The target is an inhibitor I9 domain-containing protein from Mesangiospermae.

Target sequence: MPKTQNFFTLLASLLFIAAMADSDTSVYIVYTTVPADVEDHAKYHVETLAPIFGSEDAAKEAILYTYTAAATGYSAKLTPAQVSKISENPAVLQVVKSQPSLLHLSQHKLT

Starting nanobody, numbered sequentially along the chain: EVQLVESGGGVVQPGGSLRLSCVASRITVGSQPMAWYRQTPGNQRDWLATIFRDGDAYYADSVKGRFTVSRDNAKNTVYLQMNSLRPEDTALYYCRDGAGYYWGQGTLVTVSS

Predicted complex (target, then binder):
């Protein structure tokens, strides 16, 4: 049945396109405040990211670094849609899309 | 200062339903994400659900399809509708602001046959 094969091919193409949409992740540096009574910053950031990943485990996998010295925040693999969601959080001060030189600066020169 | 006050907890049989409320003061629930957590004895608080400013809602896998978070901005209140309750849902339930600075005192849910 030619029309059945065309329908299956179209469905497979649509499923493939949906899977490819997640390839728009990039590394972002997210500067935040952190509550004064929080001792474990990494855990705090995992908690604030868990909603957009659906679990704390998935959020842990997305986080690359946690910053606690001159500034507080994290770097993570995020999509632009996820950046929009995290920006709703009042603790998020700034979100910057990472570049090799900017990521290097954020780890070393933040004050 | 900011207060979050949970209510609506109680004792319910497995398969039952409860609706929790979280009334906020000195923050606006519609202007930021609001979240529900729960805690069992001896464990850390586990994230359950978050409602974002635009009304999008996200859920932990353990409650997806059974729990629904919603809000009423006029009442400055966030809700958690809990359906098809199981004994493992027995916990102290907490409301939390988007930045994570404030917790309510919790409302106890017991699911027992």
């Amino acid at each position: 049945m030619p029309k059945t094969q065309n329908f299956f091919t179209l469905l497979a193409s649509l499923l493939f396109i949906a899977a490819m949409a997640d390839s728009d992740t990039s590394v972002y540096i997210v500067y935040t405040t952190v509550p004064a009574d929080v001792e474990d910053h990494a855990k705090y950031h995992v908690e604030t990211l868990a909603p957009i990943f659906g679990s704390e485990d998935a959020a842990k996998e997305a986080i690359l670094y946690t910053y606690t010295a001159a500034a507080t925040g994290y770097s993570a693999k995020l999509t632009p849609a996820q950046v929009s969601k995290i920006s709703e959080n009042p603790a998020v001060l700034q979100v910057v899309k990472s570049q090799p030189s900017l990521l290097h600066l954020s780890q070393h020169k933040l004050t | 200062e900011v207060q979050l006050v949970e209510s609506g907890g109680g004792v319910v049989q497995p398969g039952g339903s409860l609706r929790l409320s979280c009334v906020a003061s000195r923050i606006t629930v519609g202007s930021q994400p609001m979240a529900w957590y729960r805690q069992t004895p001896g464990n850390q608080r586990d994230w359950l659900a978050t409602i974002f400013r635009d009304g999008d809602a996200y859920y932990a896998d353990s409650v997806k399809g059974r729990f629904t978070v919603s809000r009423d901005n006029a009442k400055n209140t966030v809700y958690l509708q809990m359906n098809s309750l199981r004994p493992e849902d027995t916990a102290l339930y907490y409301c939390r602001d988007g930045a994570g600075y404030y917790w309510g005192q919790g409302t106890l849910v017991t699911v027992s046959s």

All structures and binding effects here are model predictions, and experiments might show something different.

## Mutant 1: A99->S

The interface after A99->S, in CDR3, is predicted to be more stable than in the starting design. Serine keeps alanine's backbone hydrogen bond to target Y44, loses the one to N89, and rests against P90 instead of A91. Binder Y101 gains packing and a hydrogen bond with target V34, while binder P33 and Y58 give up some packing. The benefit may come from a resettled loop, since the new hydroxyl has no evident target partner. This mutant becomes the incumbent.

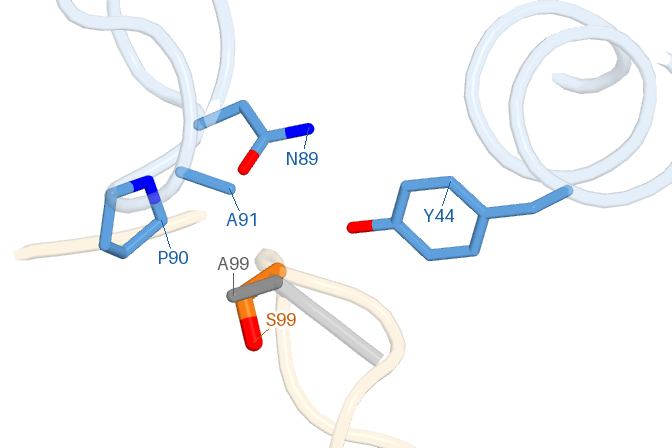
A99->S beside target Y44, N89, P90 and A91, with the old side chain gray, the new one orange and target residues blue. These views use one predicted model apiece and draw its polar contacts as dashes; some don't hold up in repeat predictions, and the text doesn't count them.

## Mutant 2: G98->I

G98->I yields a binder expected to grip the target far less firmly than the incumbent. This CDR3 glycine hydrogen-bonds through its backbone to target N89, whereas isoleucine only leans against that residue. The pose shifts, and binder Y58, S99 and Y101 all lose packing. The loop probably lies too close to the target to accommodate a bulky side chain.

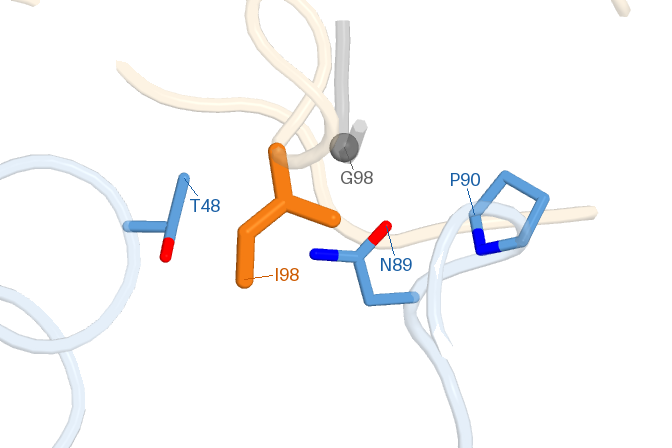
G98->I with target T48, N89 and P90.

## Mutant 3: G100->S

Swapped into the incumbent, G100->S sharply impairs predicted binding. The CDR3 glycine only grazes target Y44, yet the serine mutant has no reliable docking position. Contacts do not explain this, but the loop may need a backbone shape that glycine adopts most easily.

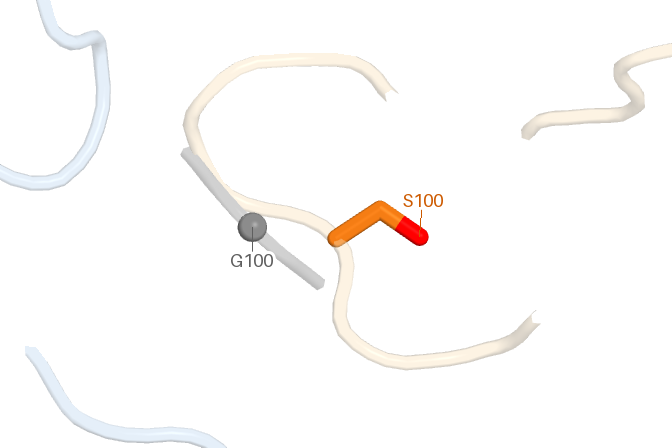
G100->S laid onto the earlier design's pose, with no target residue near enough to draw.

## Mutant 4: S99->P

What S99->P does to modelled binding, relative to the incumbent, is reduce it. Proline preserves the backbone bond to target Y44 and the packing on P90, and adds A91, while binder Y58 regains target P51. However, binder Y101 loses its hold on target V34. The rigid ring may pull the loop away from the arrangement serine allows.

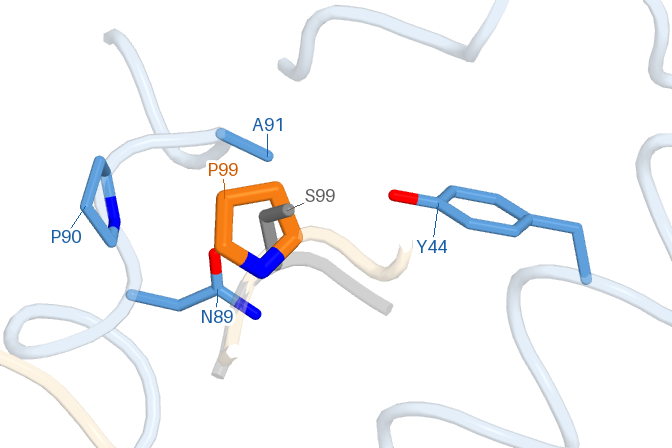
S99->P among target Y44, N89, P90 and A91.

## Mutant 5: F52->E

In this binder, F52->E greatly reduces predicted binding. The CDR2 phenylalanine lies against target K85 and E88, whose side chains offer hydrocarbon stretches beneath their charged tips. With glutamate, no convincing complex emerges. Losing the flat nonpolar ring likely outweighs any attraction to K85, and E88 may repel the new charge.

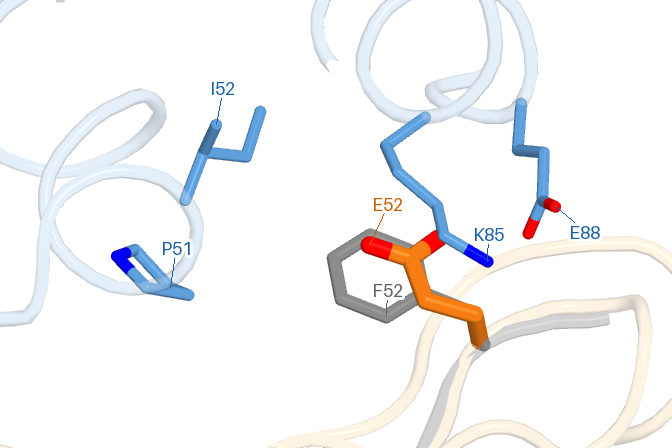
F52->E laid onto the earlier design's pose, near target P51, I52, K85 and E88.

## Mutant 6: G98->F

The interface after G98->F is predicted to be much less stable. Phenylalanine keeps the backbone bond to target N89 and packs against E88 and N89. Binder W47 picks up target A50, while binder D56 loses its packing on target K85. Because the hydrogen bond survives here, bulk looks like the problem shared with isoleucine.

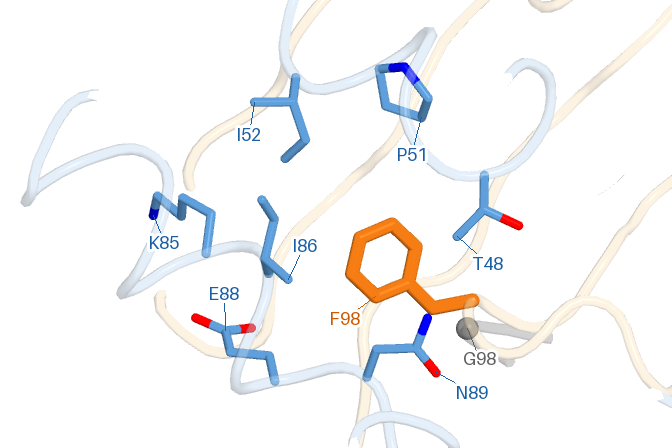
G98->F surrounded by target T48, P51, I52, K85, I86, E88 and N89.

## Mutant 7: Y101->N

Y101->N yields a binder expected to hold the target less firmly than the incumbent. This CDR3 tyrosine hydrogen-bonds to target T33 and the V34 backbone, and covers V34 and P35. Asparagine retains only the P35 contact. Binder S99 also leaves target P90, although binder P33 regains target N89. Asparagine is polar, but probably too short to reach tyrosine's partners.

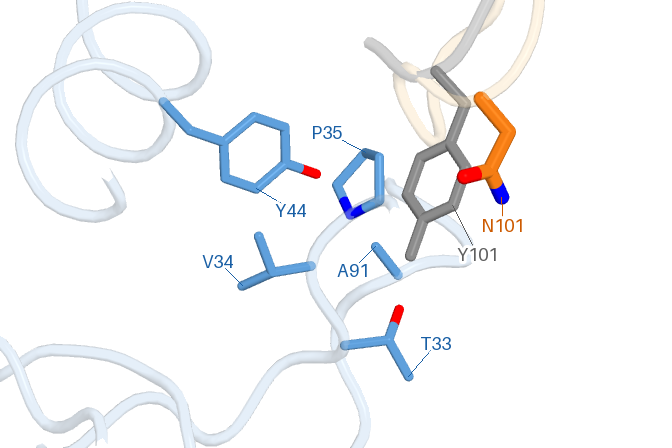
Y101->N with target T33, V34, P35, Y44 and A91.

## Mutant 8: F52->I

Introduced into the incumbent, F52->I severely impairs modelled binding. The ring's packing on target K85 and E88 gives way to a complex with no dependable pose. Since isoleucine is also hydrophobic, the site seems to need phenylalanine's reach and flat shape as well.

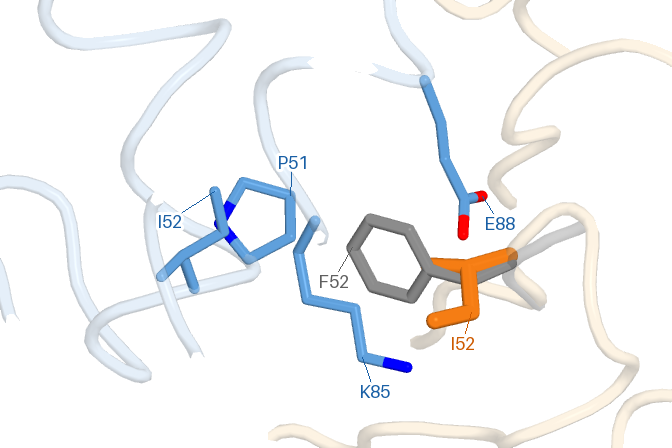
F52->I laid onto the earlier design's pose, near target P51, I52, K85 and E88.

## Mutant 9: D56->G

The predicted effect of D56->G is to reduce binding relative to the incumbent. The CDR2 aspartate sits against target K85 and forms a salt bridge with it, whereas glycine makes no lasting contact. Binder Y58 also trades target K85 for P51. The lost charge pair is the likeliest cause.

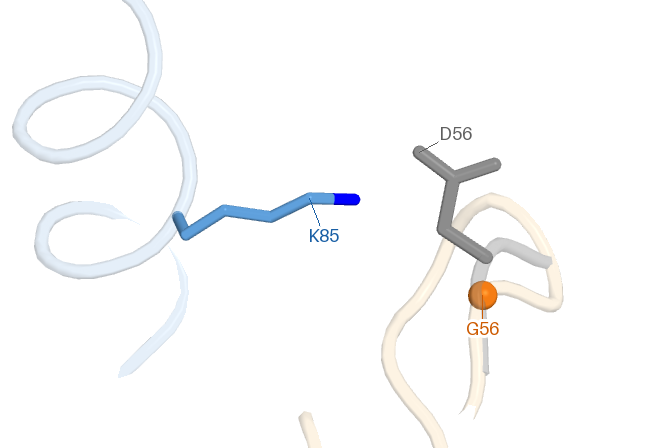
D56->G beside target K85.

## Mutant 10: D54->A

In this binder, D54->A boosts predicted binding. This CDR2 aspartate also forms a salt bridge with target K85, but sits close to the negatively charged E88. Alanine engages neither, and binder D56 and Y58 lose their packing on K85. Relieving the repulsion is plausibly worth more than the bridge, especially as D56 still pairs with the lysine. The incumbent now carries A99->S/D54->A.

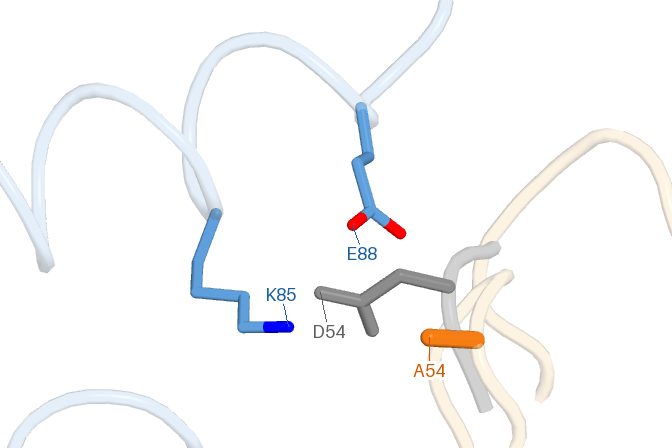
D54->A with target K85 and E88.

## Mutant 11: D56->Y

After D56->Y, the modelled interface is far less stable than the incumbent's. Tyrosine removes the remaining salt bridge to target K85, and the binder finds no credible placement. As with glycine, the missing charge probably matters, perhaps more so now that binder D54 is gone.

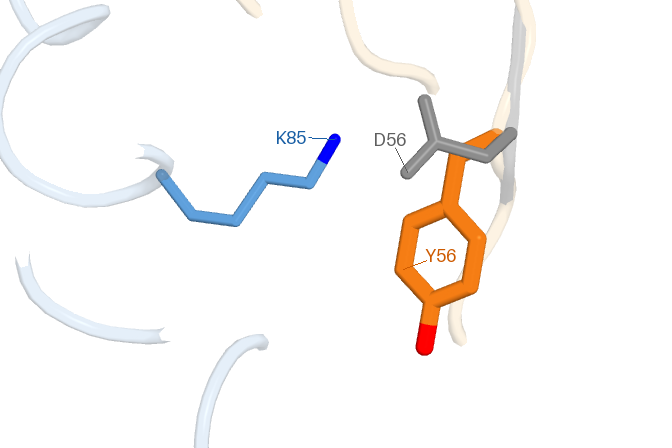
D56->Y laid onto the earlier design's pose, beside target K85.

## Mutant 12: Y101->E

Y101->E gives a binder with a much weaker predicted grip than the incumbent. Tyrosine's contacts with target T33, V34 and P35 have no clear replacement, because the mutant's docking is uncertain. A flexible, charged side chain seems a poor match for this uncharged patch.

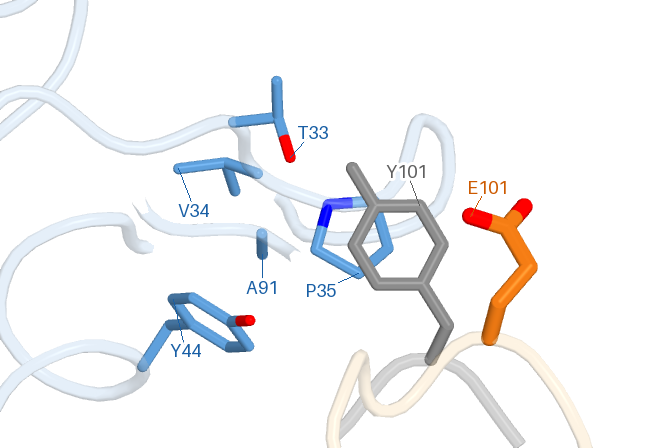
Y101->E with target T33, V34, P35, Y44 and A91.

## Mutant 13: G100->K

Placed in the incumbent, G100->K heavily impairs computed binding. Glycine's light touch on target Y44 disappears, and lysine finds no steady partner. Binder R53 gains a salt bridge to target E88, without rescuing the mutant. As with serine, the cost may lie in loop shape.

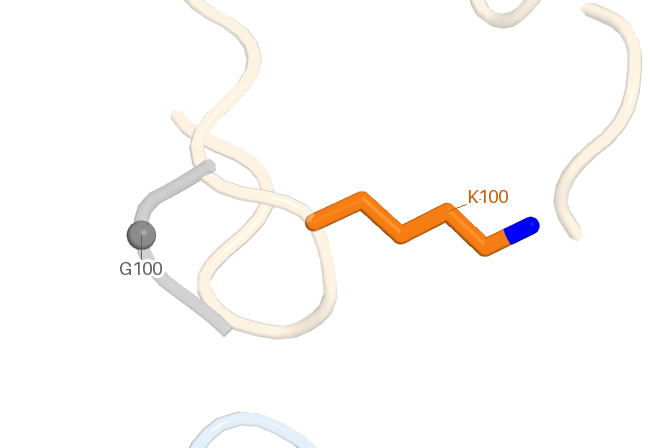
G100->K with the old binder laid onto the new pose and no target residue near enough to draw.

## Mutant 14: Y101->L

What Y101->L does to predicted binding is reduce it sharply. Leucine still meets target P35, but loses the V34 packing and the hydrogen bonds to T33 and V34, while binder P33 regains target N89. Tyrosine's combination of ring and hydroxyl appears hard to replace. The contacts do not show why leucine fares worse than asparagine did.

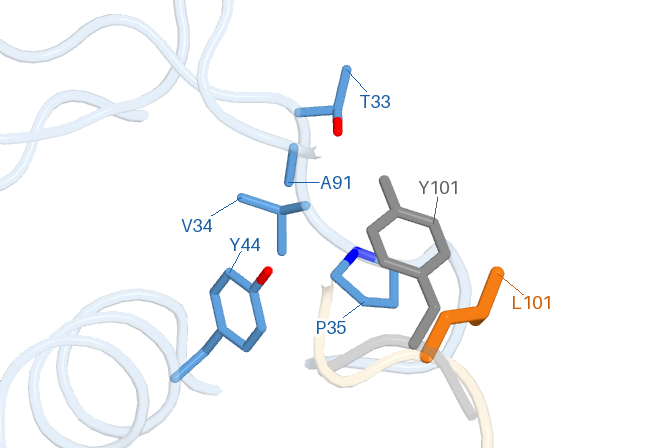
Y101->L with target T33, V34, P35, Y44 and A91.

## Mutant 15: R96->L

In this binder, R96->L greatly reduces modelled binding. The CDR3 arginine forms a salt bridge with target E47, and with leucine no trustworthy pose remains. A shorter, nonpolar side chain cannot pair with the glutamate, so this bridge is probably an anchor.

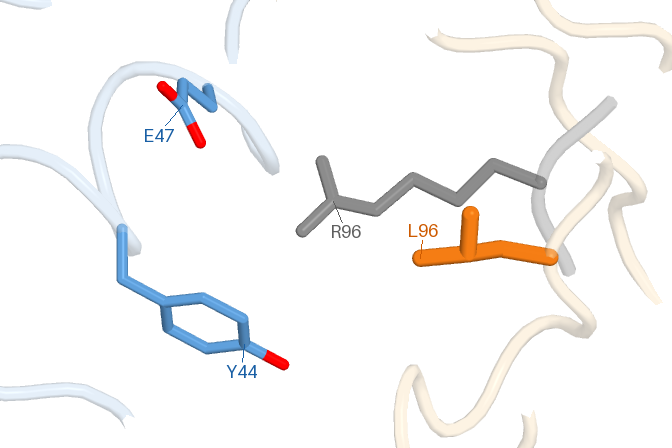
R96->L near target Y44 and E47.

## Mutant 16: G100->P

The interface after G100->P is expected to be far less stable. Glycine's marginal contact with target Y44 gives way to an unresolved binding position. Proline restricts the backbone severely, which fits the inference that CDR3 needs glycine's freedom here.

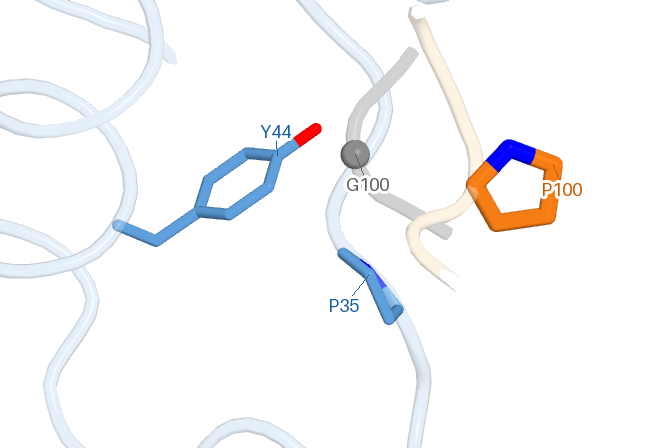
G100->P laid onto the earlier design's pose, near target P35 and Y44.

## Final design

The best design overall is A99->S/D54->A. It is predicted to bind better than the starting nanobody, with moderate confidence in the modelled interface.

Final sequence: EVQLVESGGGVVQPGGSLRLSCVASRITVGSQPMAWYRQTPGNQRDWLATIFRAGDAYYADSVKGRFTVSRDNAKNTVYLQMNSLRPEDTALYYCRDGSGYYWGQGTLVTVSS

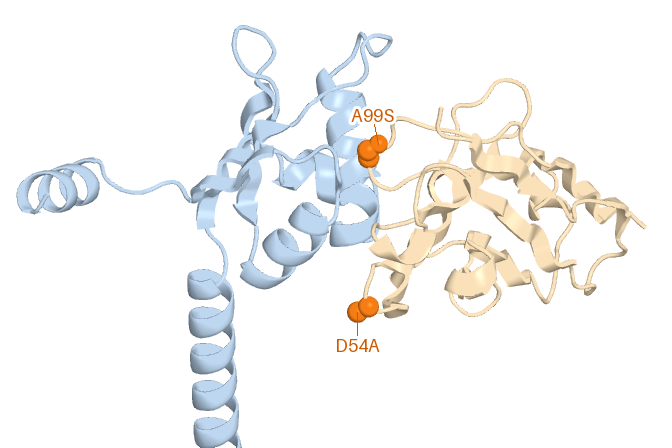
The final complex, with the target pale blue, the binder pale orange and the side chains changed from the start shown as orange spheres.

## What the target wants

In CDR3, the predictions favor arginine at 96 opposite target E47, and tyrosine at 101 to cover target V34 and P35 while hydrogen-bonding to T33 and V34. Between them, they favor glycine at 98 against target N89, serine over alanine or proline at 99 by target Y44 and P90, and glycine at 100 despite its scant contact.

In CDR2, they favor phenylalanine at 52 across target P51, K85 and E88, aspartate at 56 for target K85, and a neutral alanine at 54. Binder Q32, P33, W47, T50 and R53 also touch the target, but their preferences are untested.

The predictions argue against bulk at 98, replacing glycine at 100, losing either aromatic ring at 52 or 101, breaking the salt bridges from 56 or 96, and placing negative charge next to target E88.